The target is the flagellar assembly factor FliW from Bacillaceae: MDISTKYNGMISVEEEQFFHFESGLPAFEDEHVFVLLPLEEGAPFFVLQSIKSKEVAFICVEPFNYVAEYKVELPDSLLKSLCINSQEEVAILVLLTIKEPFQDSTANLQAPIVLNAQNKLGKQFVINESAYQTKQAIFKEMAVKGGE

The starting design is an 87-residue minibinder: NSLSKSELKEQMGYDDENDPFENPTEKQIKSGAKMFKRELKKKRKVASKKGLKKLDKIEKLAKKFIKKKNLYKIYLLVIYLYYLKVN

Modelled complex:
Amino acid sequence: MDISTKYNGMISVEEEQFFHFESGLPAFEDEHVFVLLPLEEGAPFFVLQSIKSKEVAFICVEPFNYVAEYKVELPDSLLKSLCINSQEEVAILVLLTIKEPFQDSTANLQAPIVLNAQNKLGKQFVINESAYQTKQAIFKEMAVKGGE
Amino acid sequence: NSLSKSELKEQMGYDDENDPFENPTEKQIKSGAKMFKRELKKKRKVASKKGLKKLDKIEKLAKKFIKKKNLYKIYLLVIYLYYLKVN
Repeated sequence: MDISTKYNGMISVEEEQFFHFESGLPAFEDEHVFVLLPLEEGAPFFVLQSIKSKEVAFICVEPFNYVAEYKVELPDSLLKSLCINSQEEVAILVLLTIKEPFQDSTANLQAPIVLNAQNKLGKQFVINESAYQTKQAIFKEMAVKGGE
Repeated sequence: NSLSKSELKEQMGYDDENDPFENPTEKQIKSGAKMFKRELKKKRKVASKKGLKKLDKIEKLAKKFIKKKNLYKIYLLVIYLYYLKVN
């Protein structure tokens, strides 16, 4: 099946690659099927790309590489809805928003994308009762070394 | 108490503001390239032999994105480079 993508042009995908979001995403409840694509080969960035809508695509990363001590406690209701039976089935991604100036770029640490990589199910899960923000600046330490 | 669709997009961090990278200026591309080169220089100073090979591949990607004026991907490479362990 050929699809049009926001960042990767026209690509061929197989149904085995599809992740199913039964309820879509918050504010995108009509987007039920995505593929997880590398943004660029050799770089650890992913695109969660709608198969239906070219312009519905989200840049994401594995948060544990960028936020030391990032913690996600997955409630039993979420585990059941995603048919998760073991930790090895779980993949966690967070959406990035790149801004100008760059150091104001944010990650949505409050609402990770939780995937069952084996059963190909996904949901965006809002973490309750945490200090994590949906627009959390995680790149402030990359500030330009201007004026030492 | 319920959020509109627009308010929900804002709360969830789906801001669809005008993409400042859609039509980057030459100044923005040069600034992004400068950020990349500075981070690359820092990493090269402490890199192992294996790390230097990885940095060469990343530099090749960055040159591609600079030539294509793809500011968005330049900034993603800056993030990657900043967090990359090369020692």

The site is built largely from FliW loops and strands. The binder's first helix and following loop lie against target P26, A27 and F28 and reach K135. Its fourth helix covers a hydrophobic surface formed by target L39, F45, I59, Y66, I98, F102 and F139, with the acidic E40 and E100 at the margins.

All structures and binding effects here are computed, not measured. Each trial alters the parent sequence, meaning the best design so far, and only improvements are carried forward.

## Trial 1: V78→I

Should the binder carry V78→I, its predicted affinity holds about steady. In helix 4, valine only grazes target M142, while the larger isoleucine reaches target F102. Binder Y80 meanwhile loses contact with target A43, so the small packing changes may cancel.

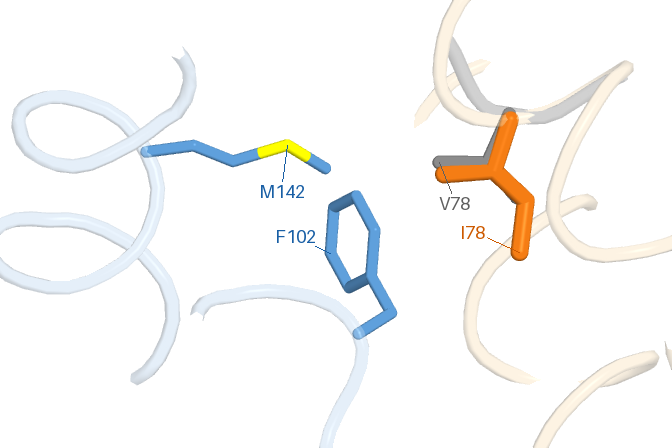
V78→I, with the old side chain in gray, the new one in orange, and target F102 and M142 in blue. The close-ups each come from a single predicted structure, whose polar contacts are dashed; the text counts only contacts that most of the models share.

## Trial 2: K9→V

With K9→V, the binder is expected to bind about as strongly. This helix 1 lysine rests against target A27 and F28, whereas valine scarcely reaches A27. Elsewhere, binder Y14 gains a hydrogen bond to the backbone of target P26, and binder K64 loses its salt bridge to target E40. The lysine's packing appears dispensable.

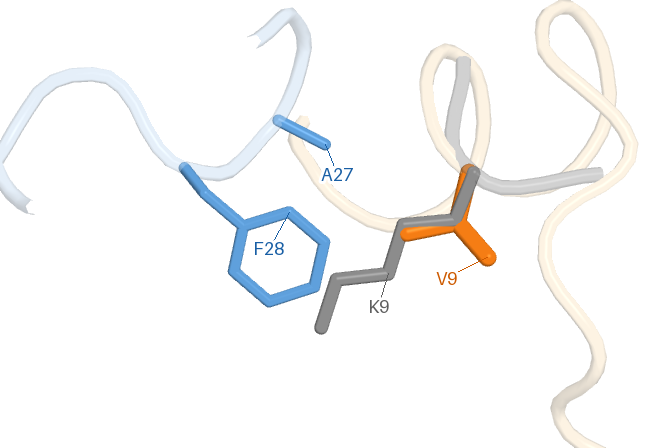
K9→V beside target A27 and F28.

## Trial 3: E10→D

Against the parent sequence, E10→D roughly ties on modelled affinity. Both acids form a salt bridge from helix 1 to target K135, whose flexible side chain presumably accommodates a partner one methylene shorter. E10 stays.

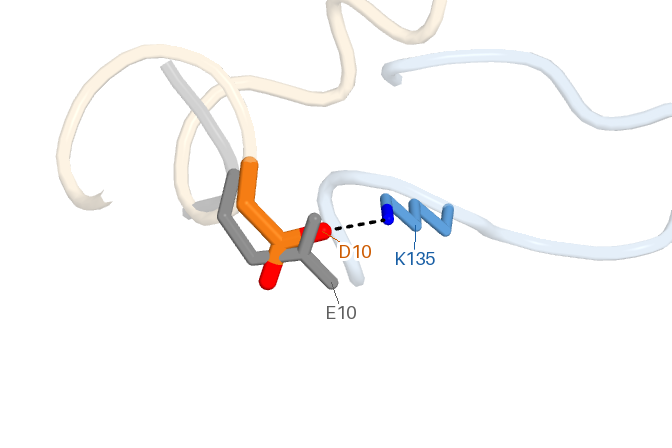
E10→D with target K135.

## Trial 4: I79→Y

For I79→Y, the prediction is weaker binding. I79 projects from helix 4 into a cluster of target aromatics, F45, Y66, F102 and F139. The variant cannot be placed reliably on FliW, so its contacts are unknown. A likely explanation is that a pocket suited to isoleucine cannot accept a bulky ring tipped with a polar hydroxyl.

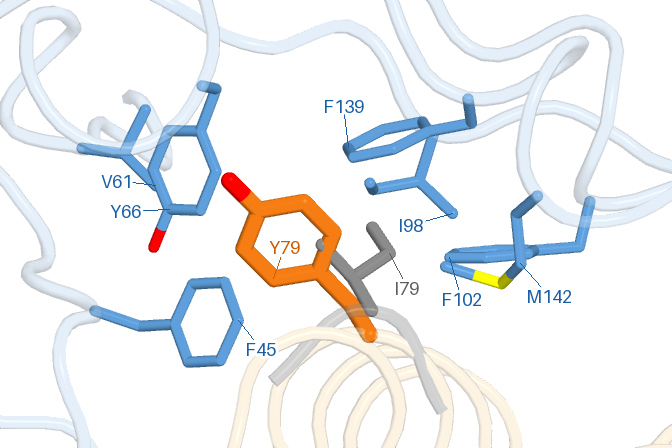
I79→Y among target F45, Y66, F102 and F139.

## Trial 5: R38→E and Y82→P

Together, R38→E and Y82→P probably impair recognition of the target, according to the model. In the parent sequence, R38 in helix 2 meets target V144, and Y82 in helix 4 meets target M142. No dependable arrangement emerges for the variant. Proline lacks the amide hydrogen a helix needs and may distort helix 4, but the charge reversal could also contribute.

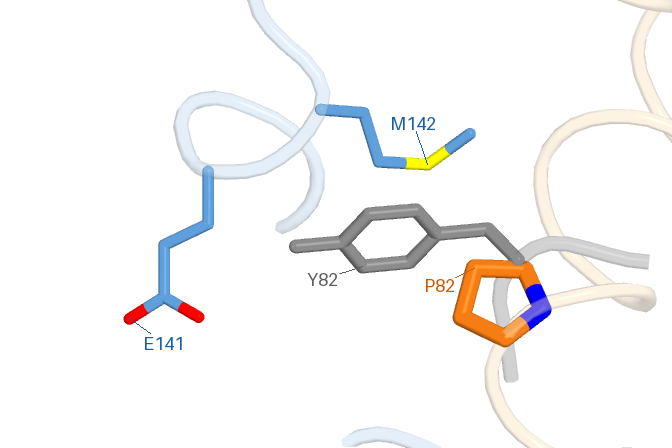
Y82→P near target E141 and M142, with the variant superposed on the earlier design's pose.

## Trial 6: D15→E

Should the binder carry D15→E, its computed affinity stays much the same. In the loop after helix 1, aspartate pairs with target K135, while the longer glutamate lies against target T97 instead. That salt bridge seems to matter little, perhaps because binder E10 also pairs with K135.

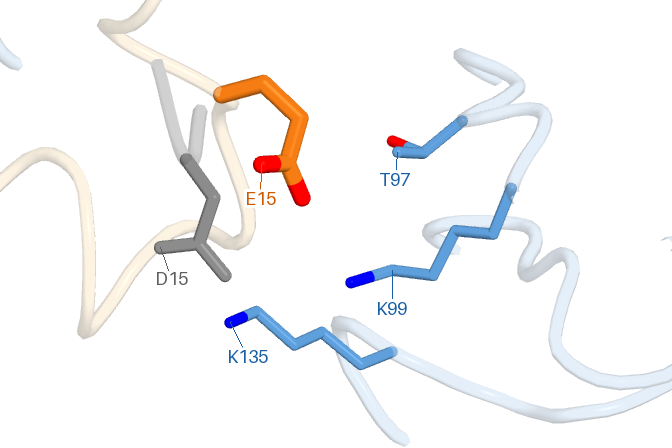
D15→E with target T97, K99 and K135.

## Trial 7: S31→K and N70→D

With S31→K and N70→D, the binder is predicted to bind more strongly. Position 31 is in helix 2 and position 70 in the loop before helix 4, and neither holds a lasting contact with FliW before or after. Binder Q28, however, now lies against target E100 and hydrogen bonds to it.

The effect may be indirect: aspartate often stabilizes the start of a helix, and lysine could suit the acidic target surface. Neither can be credited alone, and both enter the parent sequence.

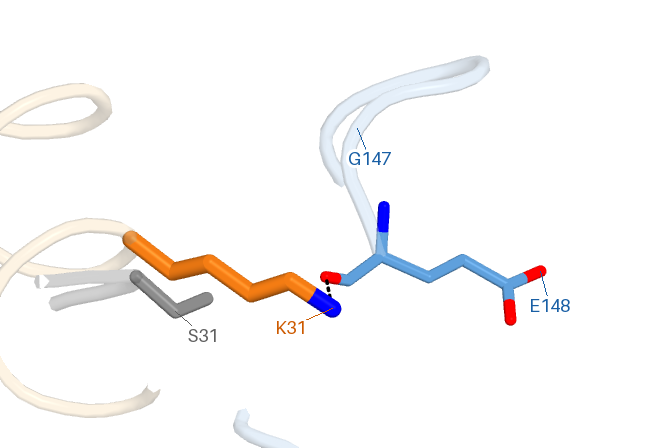
S31→K with target G147 and E148.

## Trial 8: G13→L and Q28→H

Against the parent sequence, the variant with G13→L and Q28→H loses on predicted affinity. The loop glycine skims target T97, T134 and K135, but leucine finds no stable partner. In helix 2, histidine stays against target E100 without glutamine's hydrogen bond.

The binder also shifts, and despite some new packing, its Q11 and M12 lose backbone hydrogen bonds to target T134 and N108. Glycine may permit a turn that leucine resists, though either substitution could be responsible.

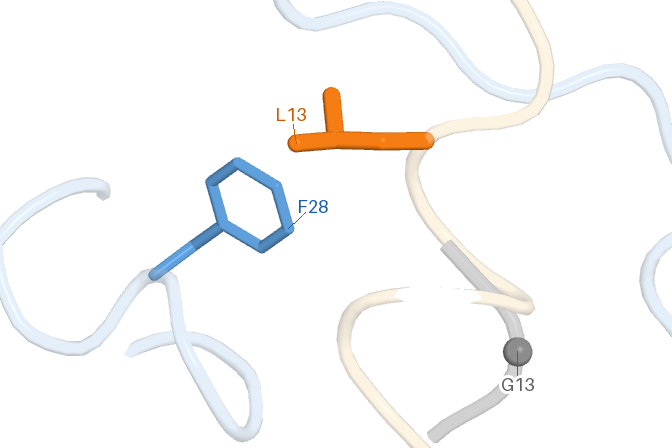
G13→L near target F28, with the old binder superposed on the new pose.

## Trial 9: L8→F and Y83→I

For L8→F with Y83→I, the prediction is little difference. In helix 1, phenylalanine keeps target P26 and trades A27 for Q124. In helix 4, isoleucine keeps target Y66 but gives up F139 and a hydrogen bond to the I138 backbone. The binder shifts, and its Q11 hydrogen bonds to target N108 in place of T134. Gains may offset losses, and neither substitution is kept.

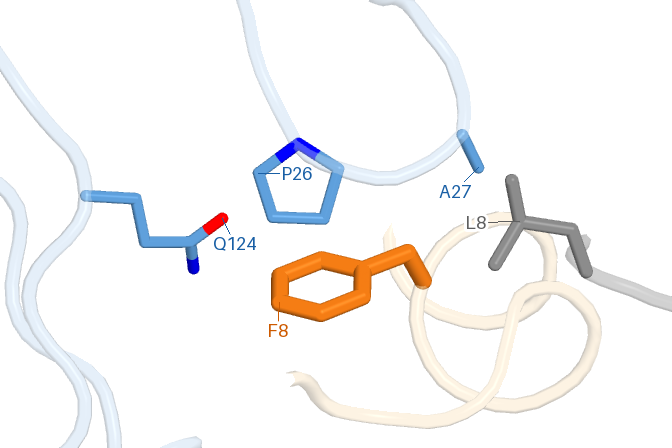
L8→F with target P26, A27 and Q124, the old binder overlaid on the new pose.

## Trial 10: L71→K

In the model, L71→K probably weakens recognition of FliW. This helix 4 leucine only brushes target E100, and lysine forms a salt bridge with it. But binder Q28 loses its hydrogen bond and packing with E100, and binder F21 loses target K99. The lysine seems to displace an existing partner, so a new salt bridge need not be a net gain.

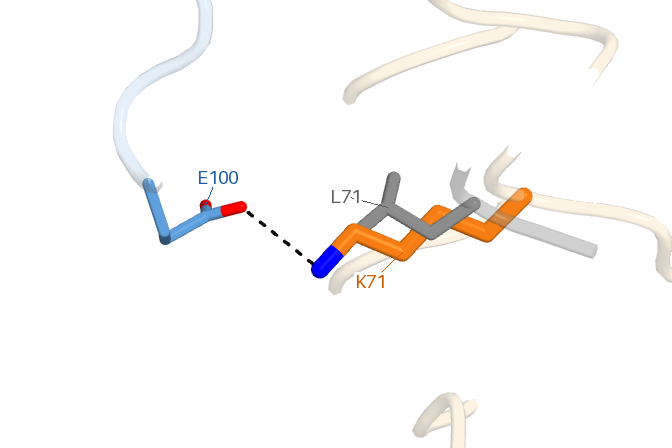
L71→K beside target E100.

## Trial 11: L61→Y

Should the binder carry L61→Y, its affinity is expected to fall. Leucine in helix 3 sits against target E40, while tyrosine makes only glancing contact with E40 and E41. Binder K73 loses target L39, binder K9 loses target A27, and binder Q28 loses its hydrogen bond to target E100. Such scattered losses suggest that the ring disturbs how the helices sit.

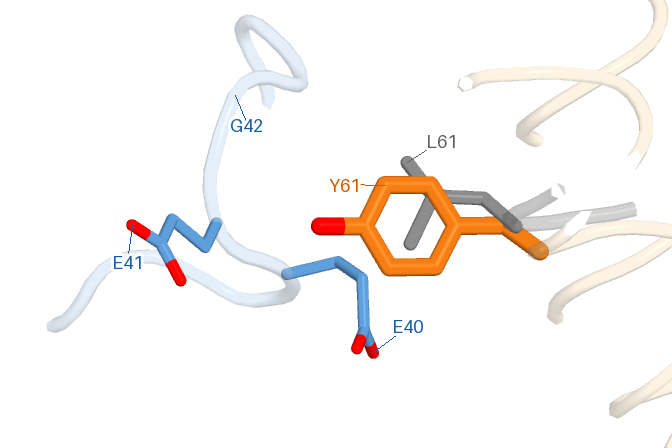
L61→Y next to target E40, E41 and G42.

## Trial 12: Y72→L

With Y72→L, the binder is predicted to bind far more strongly. In the parent sequence, this helix 4 tyrosine contacts target I59 and I98. Leucine keeps both and adds target Y7.

Tyrosine also touches Y7 in the starting design, so that contact hardly explains so large a gain. Plausibly, a compact aliphatic side chain fits better against the two isoleucines and avoids burying a hydroxyl. L72 joins the parent sequence.

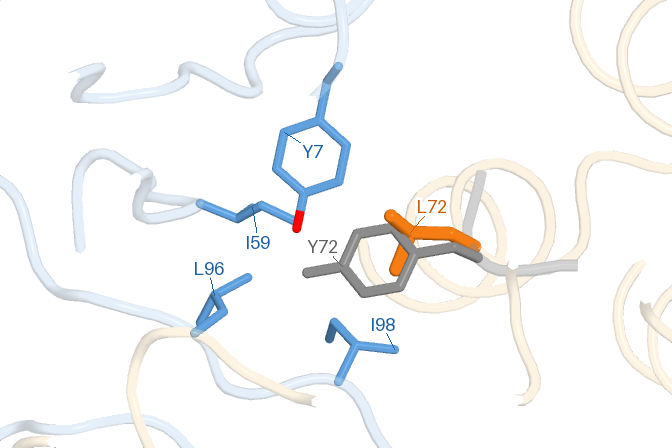
Y72→L among target Y7, I59, L96 and I98.

## Trial 13: K64→R

Against the parent sequence, K64→R comes out about even on computed affinity. Either base forms a salt bridge from helix 3 to target E40. Arginine's broader charged group apparently adds nothing, and K64 stays.

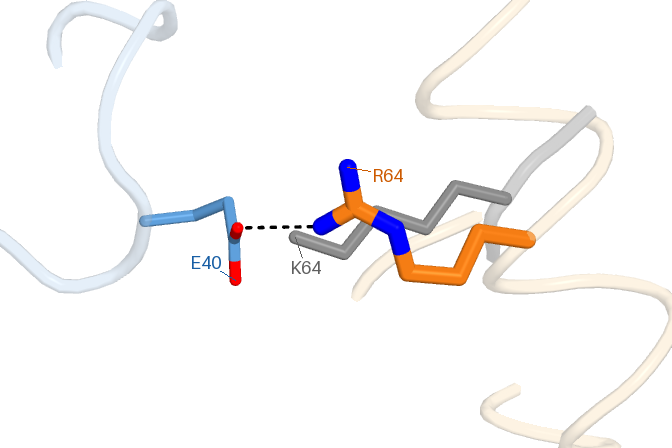
K64→R with target E40.

## Trial 14: Q11→S and Y83→K

For Q11→S with Y83→K, the prediction is poorer binding. In the current parent sequence, Q11 reaches from helix 1 to target F58 and L95 and hydrogen bonds to N108 and Q124. The short serine keeps only marginal contacts. In helix 4, lysine retains target Y66 but loses F139 and the hydrogen bond to the I138 backbone.

Isoleucine at 83 loses the same contacts in trial 9 without an overall penalty. That casts suspicion on serine, but lysine also brings charge to an aromatic patch, and neither substitution is tested alone.

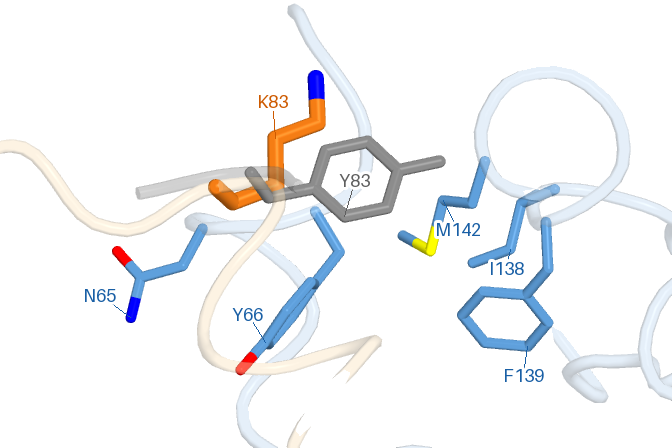
Y83→K with target Y66, I138 and F139.

## Trial 15: Y80→W

By the model's account, Y80→W probably enhances recognition of the target. From helix 4, tyrosine covers target P44 and F45, and tryptophan extends that coverage to G42 and A43. The broad indole seems well suited to a loop whose small residues leave its backbone accessible.

The gain comes although binder Q28 and Y83 lose their hydrogen bonds to the target and binder K64 loses its salt bridge. W80 is carried forward.

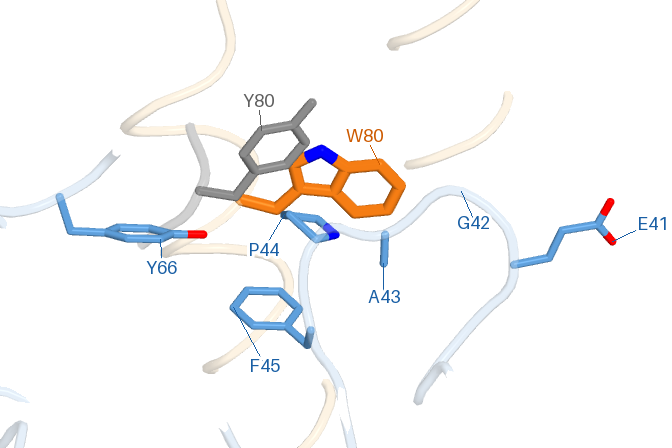
Y80→W against target G42, A43, P44 and F45.

## Trial 16: K31→H

Should the binder carry K31→H, its predicted affinity hardly moves. The helix 2 lysine just brushes target P101, and histidine has no persistent partner. A full positive charge here therefore looks unnecessary in this background, though K31 remains.

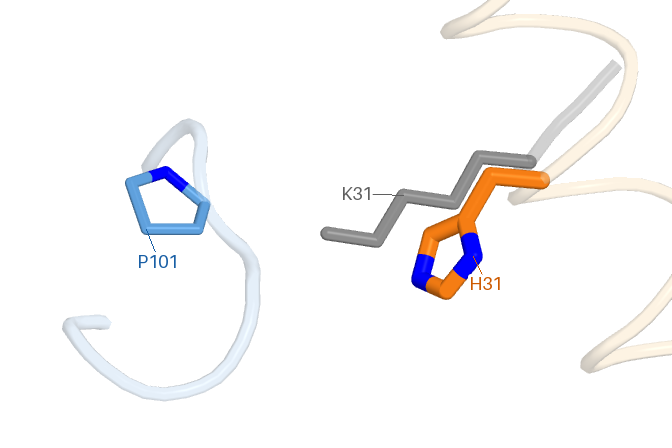
K31→H near target P101.

## Trial 17: V78→W

With V78→W, the binder is expected to hold FliW about as tightly. Valine only grazes target M142, while tryptophan lies against both M142 and F102. However, binder M35 loses target F102, and binder D15 loses its current salt bridge to target K99. As with isoleucine, extra bulk at this helix 4 position appears merely to exchange contacts.

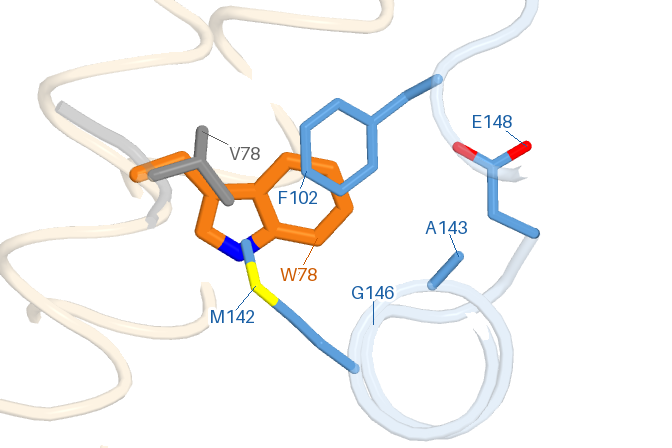
V78→W beside target F102 and M142.

## Trial 18: F21→L

Against the parent sequence, F21→L essentially ties on modelled affinity. From the loop before helix 2, both side chains contact target I98 and K99. Leucine adds target E100, while binder Y75 loses its packing there. An aromatic ring seems unnecessary, but with no gain the substitution is not kept.

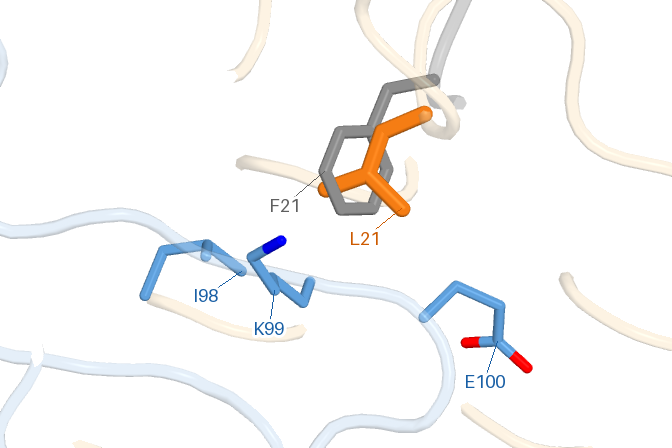
F21→L with target I98, K99 and E100.

## The final design

The best design carries S31→K, N70→D, Y72→L and Y80→W: NSLSKSELKEQMGYDDENDPFENPTEKQIKKGAKMFKRELKKKRKVASKKGLKKLDKIEKLAKKFIKKKDLLKIYLLVIWLYYLKVN

It is predicted to bind far better than the starting design, and its interface is modelled with confidence.

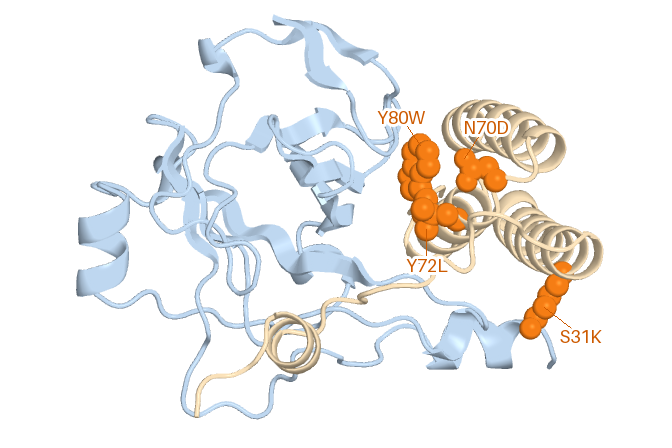
The final complex, with FliW in pale blue, the binder in pale orange, and side chains that differ from the start as orange spheres.

## What FliW wants from a binder

The predictions favor a hydrophobic face on helix 4, with each side chain sized to its site. Leucine at 72, against target Y7, I59 and I98, gives the largest gain. Isoleucine at 79 suits the aromatic pocket better than tyrosine, while tryptophan at 80 spreads over target G42 to F45. Binder Y75 and L76, never varied, complete this face along with Y82 and Y83.

At the second patch, binder Q11, M12 and Y14 supply packing and hydrogen bonds around target F28, N108, Q124 and T134. Paired substitutions that remove Q11 or G13 fare worse, so both are prudent to keep. Binder K31 and D70 help as a pair, apparently indirectly. The margins are more tolerant, accepting either acid at binder positions 10 and 15, lysine or arginine at 64, and leucine or phenylalanine at 21.

The predictions disfavor tyrosine at binder positions 61 and 79, lysine at 71, and proline at 82 combined with charge reversal at 38. Added bulk at 78 brings nothing. Overall, they reward well-fitted hydrophobic packing along helix 4 more than additional charge pairs.